The target is bacterial pseudoazurin: MKKSLFALLLTASVSAFAANYEVKMLNNGAEGGMVFEPGFVKAAVGDTVTFKPTHKGHWVQSKAVPEGVEGFLSEEDKEFTLKLTKEGVYVYTCPPHRLMNMSGVIQAGKAVNKAQAQAAVEEMEKRAMQNKGRLKKYLEQVK

The starting antibody Fv, its heavy and light residues prefixed H: and L: and numbered sequentially along each chain: VH: QVQLVQSGAEVKKPGASVKVSCKAFGYTFTDYDIHWVRQAPGQGLEWVGWIKPDNGFTNYAQKFQGRVTMTRDTSISTAYMELSRLRSDDTAVYYCARLPSYRNKNAIWGQGTMVTVSS VL: DIQMTQSPSSVSASVGDRVTIACRASESIYDRLNWYQQRPGKAPQLLIYAASKLQSGVPSRFSGSGSGTDFTLTINSLQPEDFATYYCQQSLETPLTFGGGTKLEIK

Folding the sequences together gives this model.
Amino acid sequence: MKKSLFALLLTASVSAFAANYEVKMLNNGAEGGMVFEPGFVKAAVGDTVTFKPTHKGHWVQSKAVPEGVEGFLSEEDKEFTLKLTKEGVYVYTCPPHRLMNMSGVIQAGKAVNKAQAQAAVEEMEKRAMQNKGRLKKYLEQVK
Amino acid sequence: QVQLVQSGAEVKKPGASVKVSCKAFGYTFTDYDIHWVRQAPGQGLEWVGWIKPDNGFTNYAQKFQGRVTMTRDTSISTAYMELSRLRSDDTAVYYCARLPSYRNKNAIWGQGTMVTVSS
Amino acid sequence: DIQMTQSPSSVSASVGDRVTIACRASESIYDRLNWYQQRPGKAPQLLIYAASKLQSGVPSRFSGSGSGTDFTLTINSLQPEDFATYYCQQSLETPLTFGGGTKLEIK
Repeated sequence: MKKSLFALLLTASVSAFAANYEVKMLNNGAEGGMVFEPGFVKAAVGDTVTFKPTHKGHWVQSKAVPEGVEGFLSEEDKEFTLKLTKEGVYVYTCPPHRLMNMSGVIQAGKAVNKAQAQAAVEEMEKRAMQNKGRLKKYLEQVK
Repeated sequence: QVQLVQSGAEVKKPGASVKVSCKAFGYTFTDYDIHWVRQAPGQGLEWVGWIKPDNGFTNYAQKFQGRVTMTRDTSISTAYMELSRLRSDDTAVYYCARLPSYRNKNAIWGQGTMVTVSS
Repeated sequence: DIQMTQSPSSVSASVGDRVTIACRASESIYDRLNWYQQRPGKAPQLLIYAASKLQSGVPSRFSGSGSGTDFTLTINSLQPEDFATYYCQQSLETPLTFGGGTKLEIK
């Protein structure tokens, strides 16, 4: 009886502001060429990540998402906002620059799918011809 | 008007190198990737690689890795592809191209450069 | 790498016929597919981009459809100038890959 009122108050207090994180899509950045900045984002469920087309020729494709989340593919040179609807790790790339390891990692809450994300990162690192290890370093920041 | 103009045909012996040029006209050269695509006689199209003229970054198809070098000179809006240790099966027409994007609906292909490798 | 399988490899048709060319990707490429026409001795020319969008200046008898893995190019009311080889190409990711081509022969 008393616990149901306490639970109702907790759900009301949890509906605070969602944060928005900006990620720039760059030809050149602090971590080298063909880069998302920042390459790792730690966020919460309900937050958004906005990909800014700061330089031309870039877009975003998911390579791993938490179970139950649809994959995403944005349009070239357009701003794209991703809503983080489930806990876990989101791995993405810029497809035309995949071989340069233009890629990144988002963690929303707990890393519930870390093994799946790690498998995707390993495959992407195997195929990368430049900036090797970049995406692996982002995944190491998970948790 | 937007166009890509390539250097003329080349005849080479096995083991030599060739360098093909691709000059851009009518647009901001550093805004778009330049792709190189080749076509052997009677065959289909094969992607060789690309260069981003802004920063000079390149990627090559695996089969050309170690034999191809793509460069550019932004002061004259010109991209280059150099293929070394030529073999007879490198005989092809080599195209430079700017491929379609959301902002630029036109594919812009150079006229092609025939490279013949024969003993 | 994404493999592009094109069929048929060749087709013979008469002026006025309707021709359909198929292209299949080894994995989903969404709508990131281009169609090119190549006349003998010429560079490829873009016909269709984004699977279904007609390039400026291309006759309306050309159309494209499909998404995901299965795509078609349709030529309605075939004309003598349509004698050429047609290529599909995925534009999703590098390395870029082309279909093997379809040679269209007009009787």

Every structure and binding outcome here is predicted by computation, and none is measured.

## Step 1: L:E93T

Is the L:E93T variant worth pursuing for binding? No, it is predicted to bind worse than its parent, the starting design.

In CDR-L3, L:E93 forms salt bridges with the target's K63 and R98 and rests against its P95 and R98. With threonine, no reliable bound arrangement emerges. A short, neutral side chain probably cannot replace an acid reaching into this basic patch.

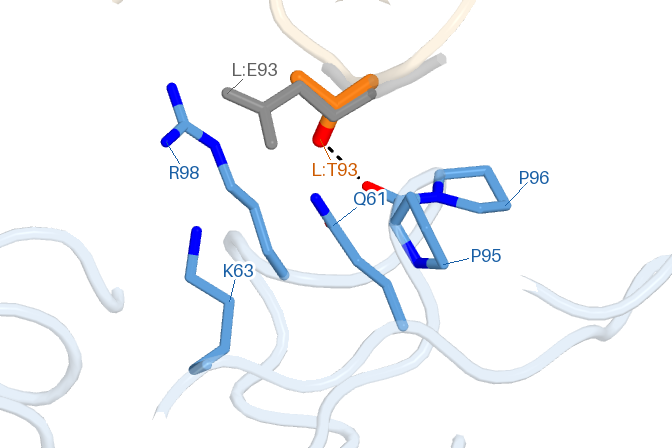
L:E93T, with the old side chain in gray, the new one in orange, and target Q61, K63, P95, P96 and R98 in blue. The close-ups each come from a single predicted structure, whose polar contacts are dashed; the description keeps to bonds found in a majority of the models.

## Step 2: L:L92Y

What consequence does L:L92Y have for binding? Predicted binding becomes weaker.

L:L92 lies against target L73 and P95, a nonpolar surface well matched to leucine. The tyrosine variant cannot be placed on the target with confidence, perhaps because its larger, rigid ring fits poorly there.

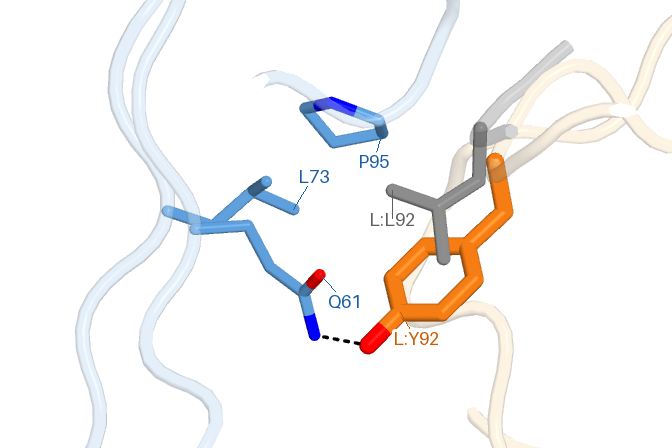
L:L92Y beside target Q61, L73 and P95.

## Step 3: H:F57N

Does H:F57N reduce how well the binder holds onto the target? Yes, the modelled hold is reduced.

The ring of H:F57, in CDR-H2, covers target G33, M34 and M100. Flexible, nonpolar methionines make good partners for aromatic rings. Small, polar asparagine probably gives up that packing, though the variant's own contacts are uncertain.

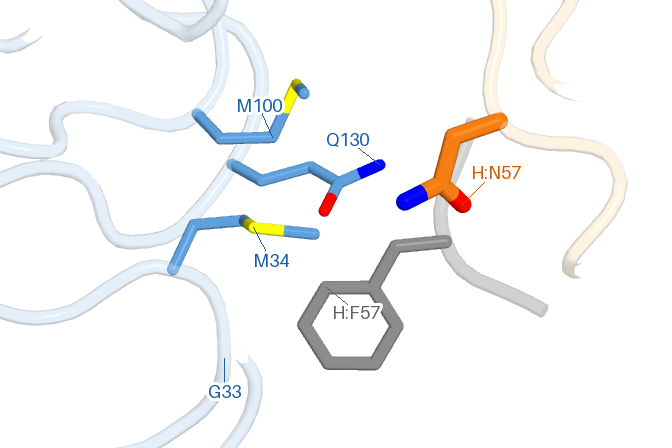
H:F57N with target G33, M34, M100 and Q130.

## Step 4: L:T94S

Is L:T94S worth pursuing? Yes, it is predicted to bind better, and the variant becomes the parent.

In CDR-L3, L:T94 presses against target P96 and hydrogen-bonds to its backbone, while its own backbone bonds to target R98. Serine keeps those bonds, loses the packing and adds a backbone-to-backbone hydrogen bond with target P95. Dropping the methyl group while keeping the hydroxyl may let the loops settle closer together.

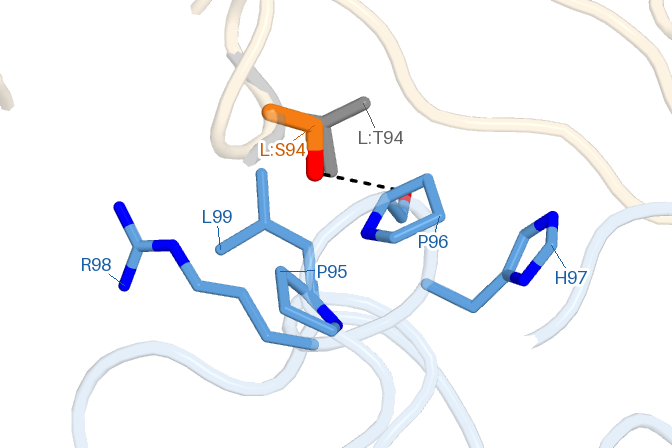
L:T94S against target P95, P96, H97, R98 and L99.

## Step 5: H:Y102R/L:Q55K

What does H:Y102R/L:Q55K do to binding? Computed binding becomes stronger, and both swaps are carried forward.

In the parent, H:Y102 of CDR-H3 leans on target E75. Arginine keeps that contact and adds a salt bridge, while neighboring H:R103 gains a hydrogen bond to the backbone of target E76. Position L:55, in CDR-L2, makes no lasting target contact before or after. Charge pairing with this acidic loop is the likeliest explanation, but neither swap is tested alone.

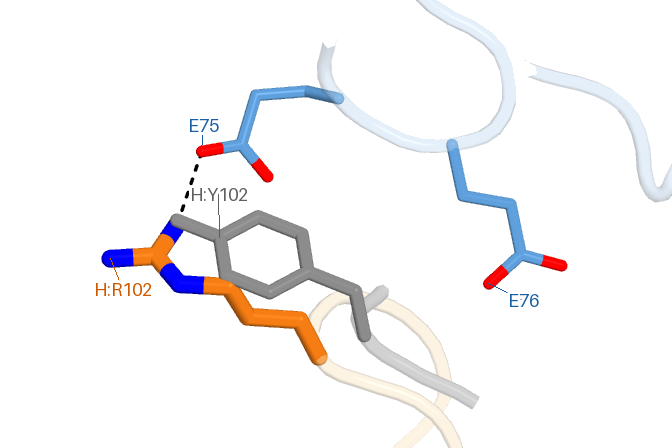
H:Y102R with target E75 and E76.

## Step 6: H:K52E/H:N55M

Does H:K52E/H:N55M loosen the binder's hold? Yes, the predicted hold is reduced, so the parent stays.

Both positions lie in CDR-H2. Glutamate at H:52 touches target M34 as lysine does, but reverses the charge. Methionine at H:55 trades a hydrogen bond to the backbone of target N27 for packing against N27 and N28. H:F57 also loses contact with target Q130. The cost cannot be assigned to either swap alone.

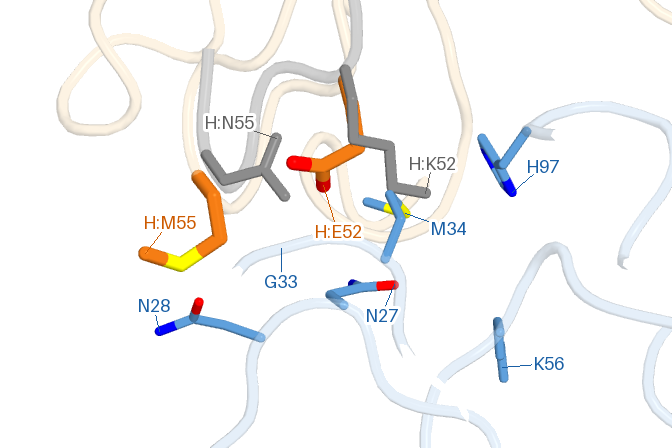
H:K52E/H:N55M among target N27, N28, G33, M34, K56 and H97.

## Step 7: H:D33Y

Is the H:D33Y variant worth pursuing for binding? No, it is expected to bind far worse.

H:D33, in CDR-H1, hydrogen-bonds to target H97, and a compact carboxylate is a natural partner for histidine. Tyrosine yields no dependable model of the complex. It plausibly both breaks the bond and crowds the site.

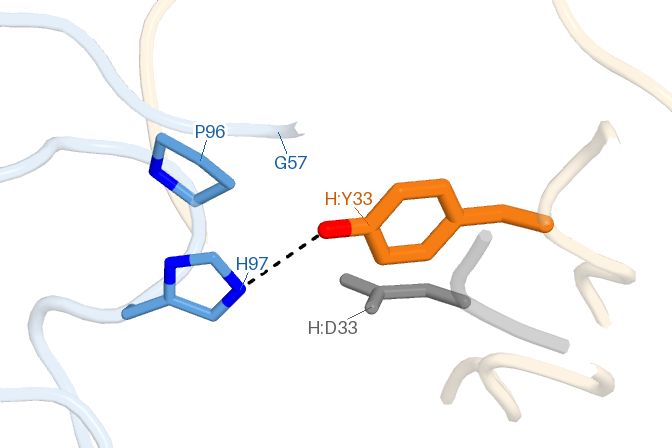
H:D33Y near target G57, P96 and H97.

## Step 8: L:S91G

What consequence does L:S91G have for binding? Predicted binding becomes much weaker.

Serine and glycine alike only graze target W59 from this CDR-L3 position, and H:R103 gains contact with target D77. These contacts do not explain the drop. One possibility is that glycine makes the loop too flexible to present its neighbors well.

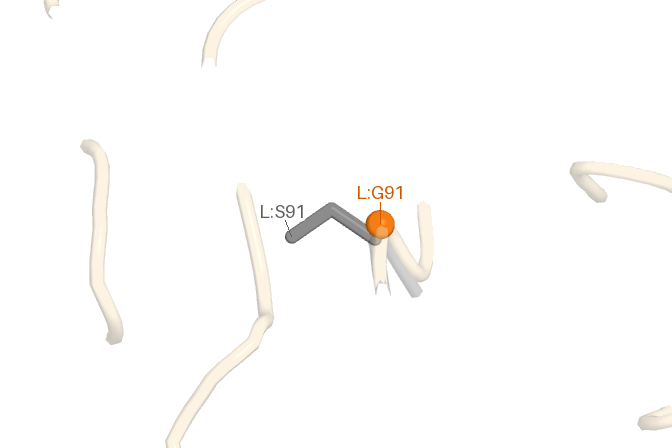
L:S91G, with no target residue near enough to draw.

## Step 9: L:S94T

Does L:S94T reduce the hold on the target? Yes, the computed hold is reduced, and serine stays.

Restoring threonine brings back the packing against target P96 but removes the backbone-to-backbone hydrogen bond with target P95. This mirrors step 4 in a newer parent, supporting the idea that close backbone pairing is worth more here than the extra methyl group.

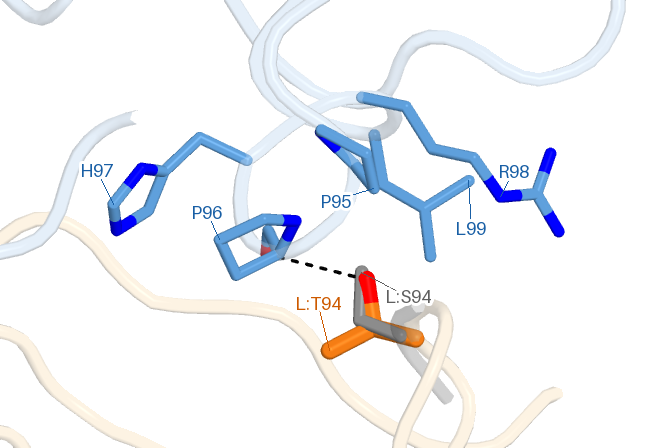
L:S94T alongside target P95, P96, H97, R98 and L99.

## Step 10: L:P95E

Is L:P95E worth taking further? No, it is predicted to bind far worse.

The binder's own proline L:P95 only brushes target R98, L99 and R127. Glutamate might seem a match for those arginines, yet the variant has no convincing placement. Proline restricts the backbone, so its value probably lies in shaping CDR-L3.

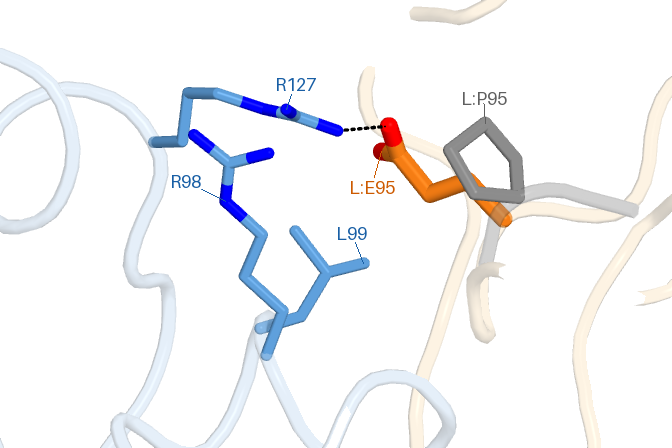
L:P95E near target R98, L99 and R127.

## Step 11: H:Y32W/L:E93Q

How does H:Y32W/L:E93Q affect binding? Modelled binding becomes much weaker.

In the parent, H:Y32 of CDR-H1 has only glancing contact with target K56, while L:E93 pairs with target K63 and R98. How the variant sits is unresolved. Glutamine keeps glutamate's length without its charge, so lost salt bridges would fit with step 1, but the bulkier tryptophan may also contribute.

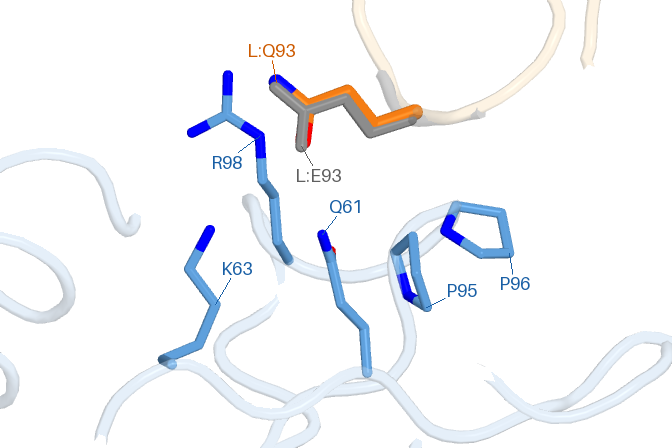
L:E93Q with target Q61, K63, P95, P96 and R98.

## Step 12: H:N55D

Does H:N55D weaken the binder's hold? Yes, the predicted hold is greatly reduced.

H:N55 hydrogen-bonds to the backbone of target N27. Aspartate is almost the same shape, yet gives no trustworthy complex. Its negative charge may be unwelcome near the target's backbone carbonyls and beside the binder's own H:D54.

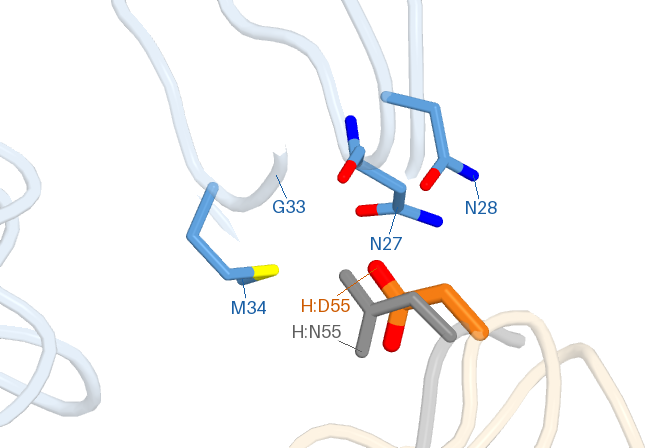
H:N55D laid onto the parent's pose, with target N27, N28, G33 and M34.

## Step 13: L:L96I

Is the L:L96I variant worth pursuing? Yes, it is computed to bind better, and it becomes the parent.

Neither leucine nor isoleucine keeps steady contact with the target from this CDR-L3 position, and L:E93 loses its salt bridge to target K63. The contacts therefore leave the gain unexplained. Isoleucine branches closer to the backbone and may support the loop differently.

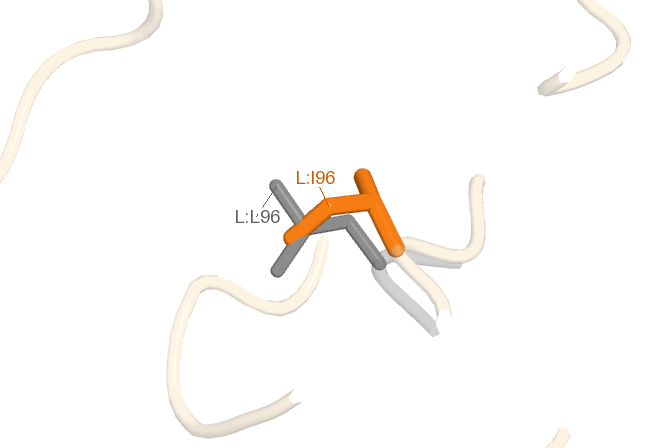
L:L96I, with no target residue close enough to show.

## Step 14: H:D33Y

What consequence does H:D33Y have in the new parent? Predicted binding again becomes much weaker.

H:D33 still hydrogen-bonds to target H97 in the parent, and tyrosine again leaves the binding geometry uncertain. The repeat suggests a local preference for the small acid that the change at L:96 does not relieve.

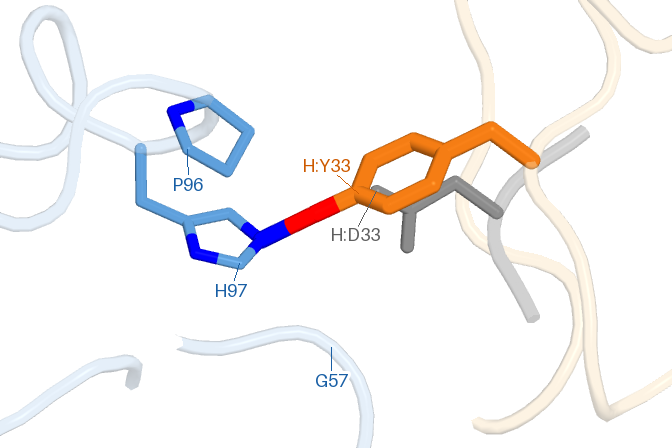
H:D33Y beside target G57, P96 and H97.

## Step 15: H:F57S/H:S101Y

Does H:F57S/H:S101Y reduce how well the binder holds on? Yes, the modelled hold falls sharply.

In the parent, H:F57 contacts target G33, M34, M100 and Q130, and H:S101 of CDR-H3 hydrogen-bonds to target E76. The variant cannot be positioned reliably. Losing the ring at H:57 echoes step 3, but a bulky tyrosine at H:101 could do harm too, and the effects cannot be separated.

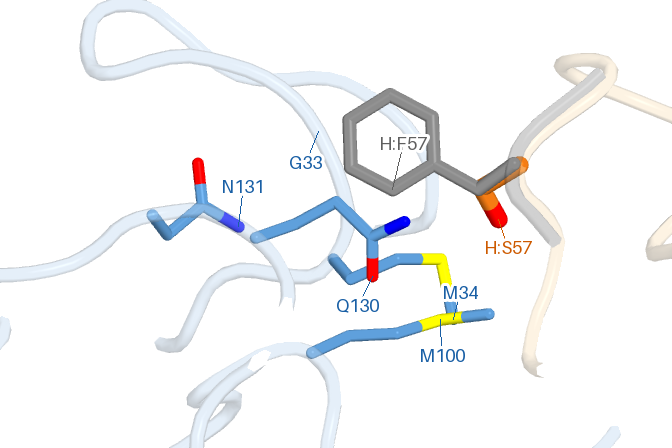
H:F57S laid onto the parent's pose, with target G33, M34, M100, Q130 and N131.

## Step 16: H:N55F

Is H:N55F worth pursuing for binding? Yes, it is predicted to bind better, and the swap joins the parent.

Phenylalanine gives up the hydrogen bond to the backbone of target N27 and lies against N27 and N28. Elsewhere, H:Y32 now meets target K56 and G57 and hydrogen-bonds to target D77. Meanwhile H:F57 loses target M34, and H:N59 loses target L99 and M100.

The gain may come from the ring's broad surface, the wider rearrangement or both. Methionine reaches the same asparagines in step 6, which casts suspicion on H:K52E there without proving it responsible.

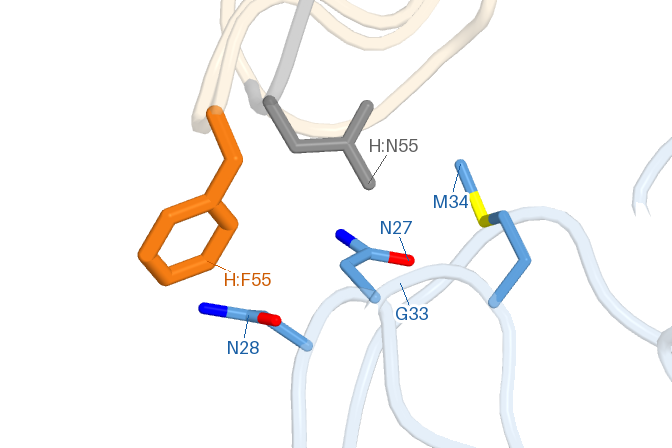
H:N55F with target N27, N28, G33 and M34.

## Step 17: H:N106S

What does H:N106S do to binding? Computed binding becomes weaker, so asparagine stays.

Neither residue at this CDR-H3 position touches the target consistently. However, H:Y32 loses its packing against target K56 and G57 and its hydrogen bond to target D77. H:N106 may help indirectly by keeping the heavy-chain loops in position.

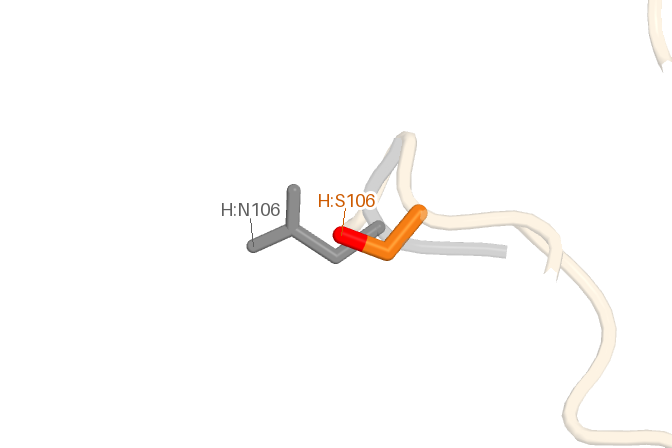
H:N106S, with no target residue within drawing range.

## What pseudoazurin wants from a binder

The best design comes from step 16 and carries H:N55F/H:Y102R/L:Q55K/L:T94S/L:L96I. It is predicted to bind far better than the start, with a confidently modelled interface.

Its sequence: VH: QVQLVQSGAEVKKPGASVKVSCKAFGYTFTDYDIHWVRQAPGQGLEWVGWIKPDFGFTNYAQKFQGRVTMTRDTSISTAYMELSRLRSDDTAVYYCARLPSRRNKNAIWGQGTMVTVSS VL: DIQMTQSPSSVSASVGDRVTIACRASESIYDRLNWYQQRPGKAPQLLIYAASKLKSGVPSRFSGSGSGTDFTLTINSLQPEDFATYYCQQSLESPITFGGGTKLEIK

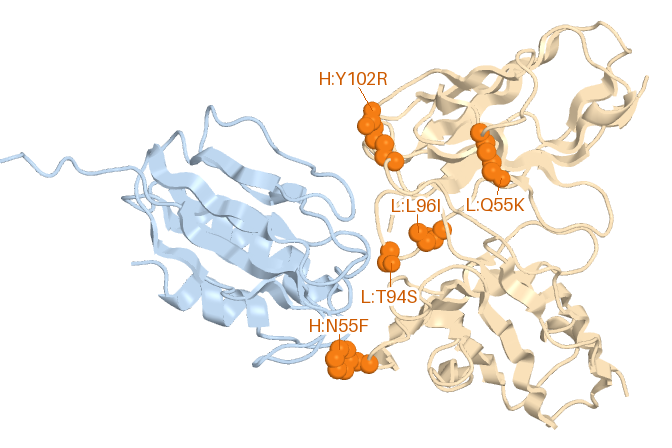
The whole final complex, with the target in pale blue, the binder in pale orange and the side chains that differ from the start as orange spheres.

On the heavy chain, the predictions favor a small acid at H:33 for target H97, and aromatic rings at H:55 and H:57 for the surface formed by target N27, N28, G33 and M100. Arginine at H:102 complements target E75, although its benefit is seen only together with L:Q55K. The best design also keeps H:K52 against target N27, H:S101 bonded to target E76, and H:D31 and H:Y32 against target K56.

On the light chain, the predictions favor leucine at L:92 against target L73, glutamate at L:93 for target R98, and serine at L:94 for bonding to the backbone of target P95 and P96. They also prefer L:S91, L:P95, L:I96 and H:N106, which have little or no target contact and may matter through loop shape.

The predictions argue against tyrosine at H:33 or L:92, a negative charge at H:55, small polar residues at H:57, removing the charge at L:93, glycine at L:91 and glutamate at L:95. A residue that scarcely touches this target is not necessarily free to change.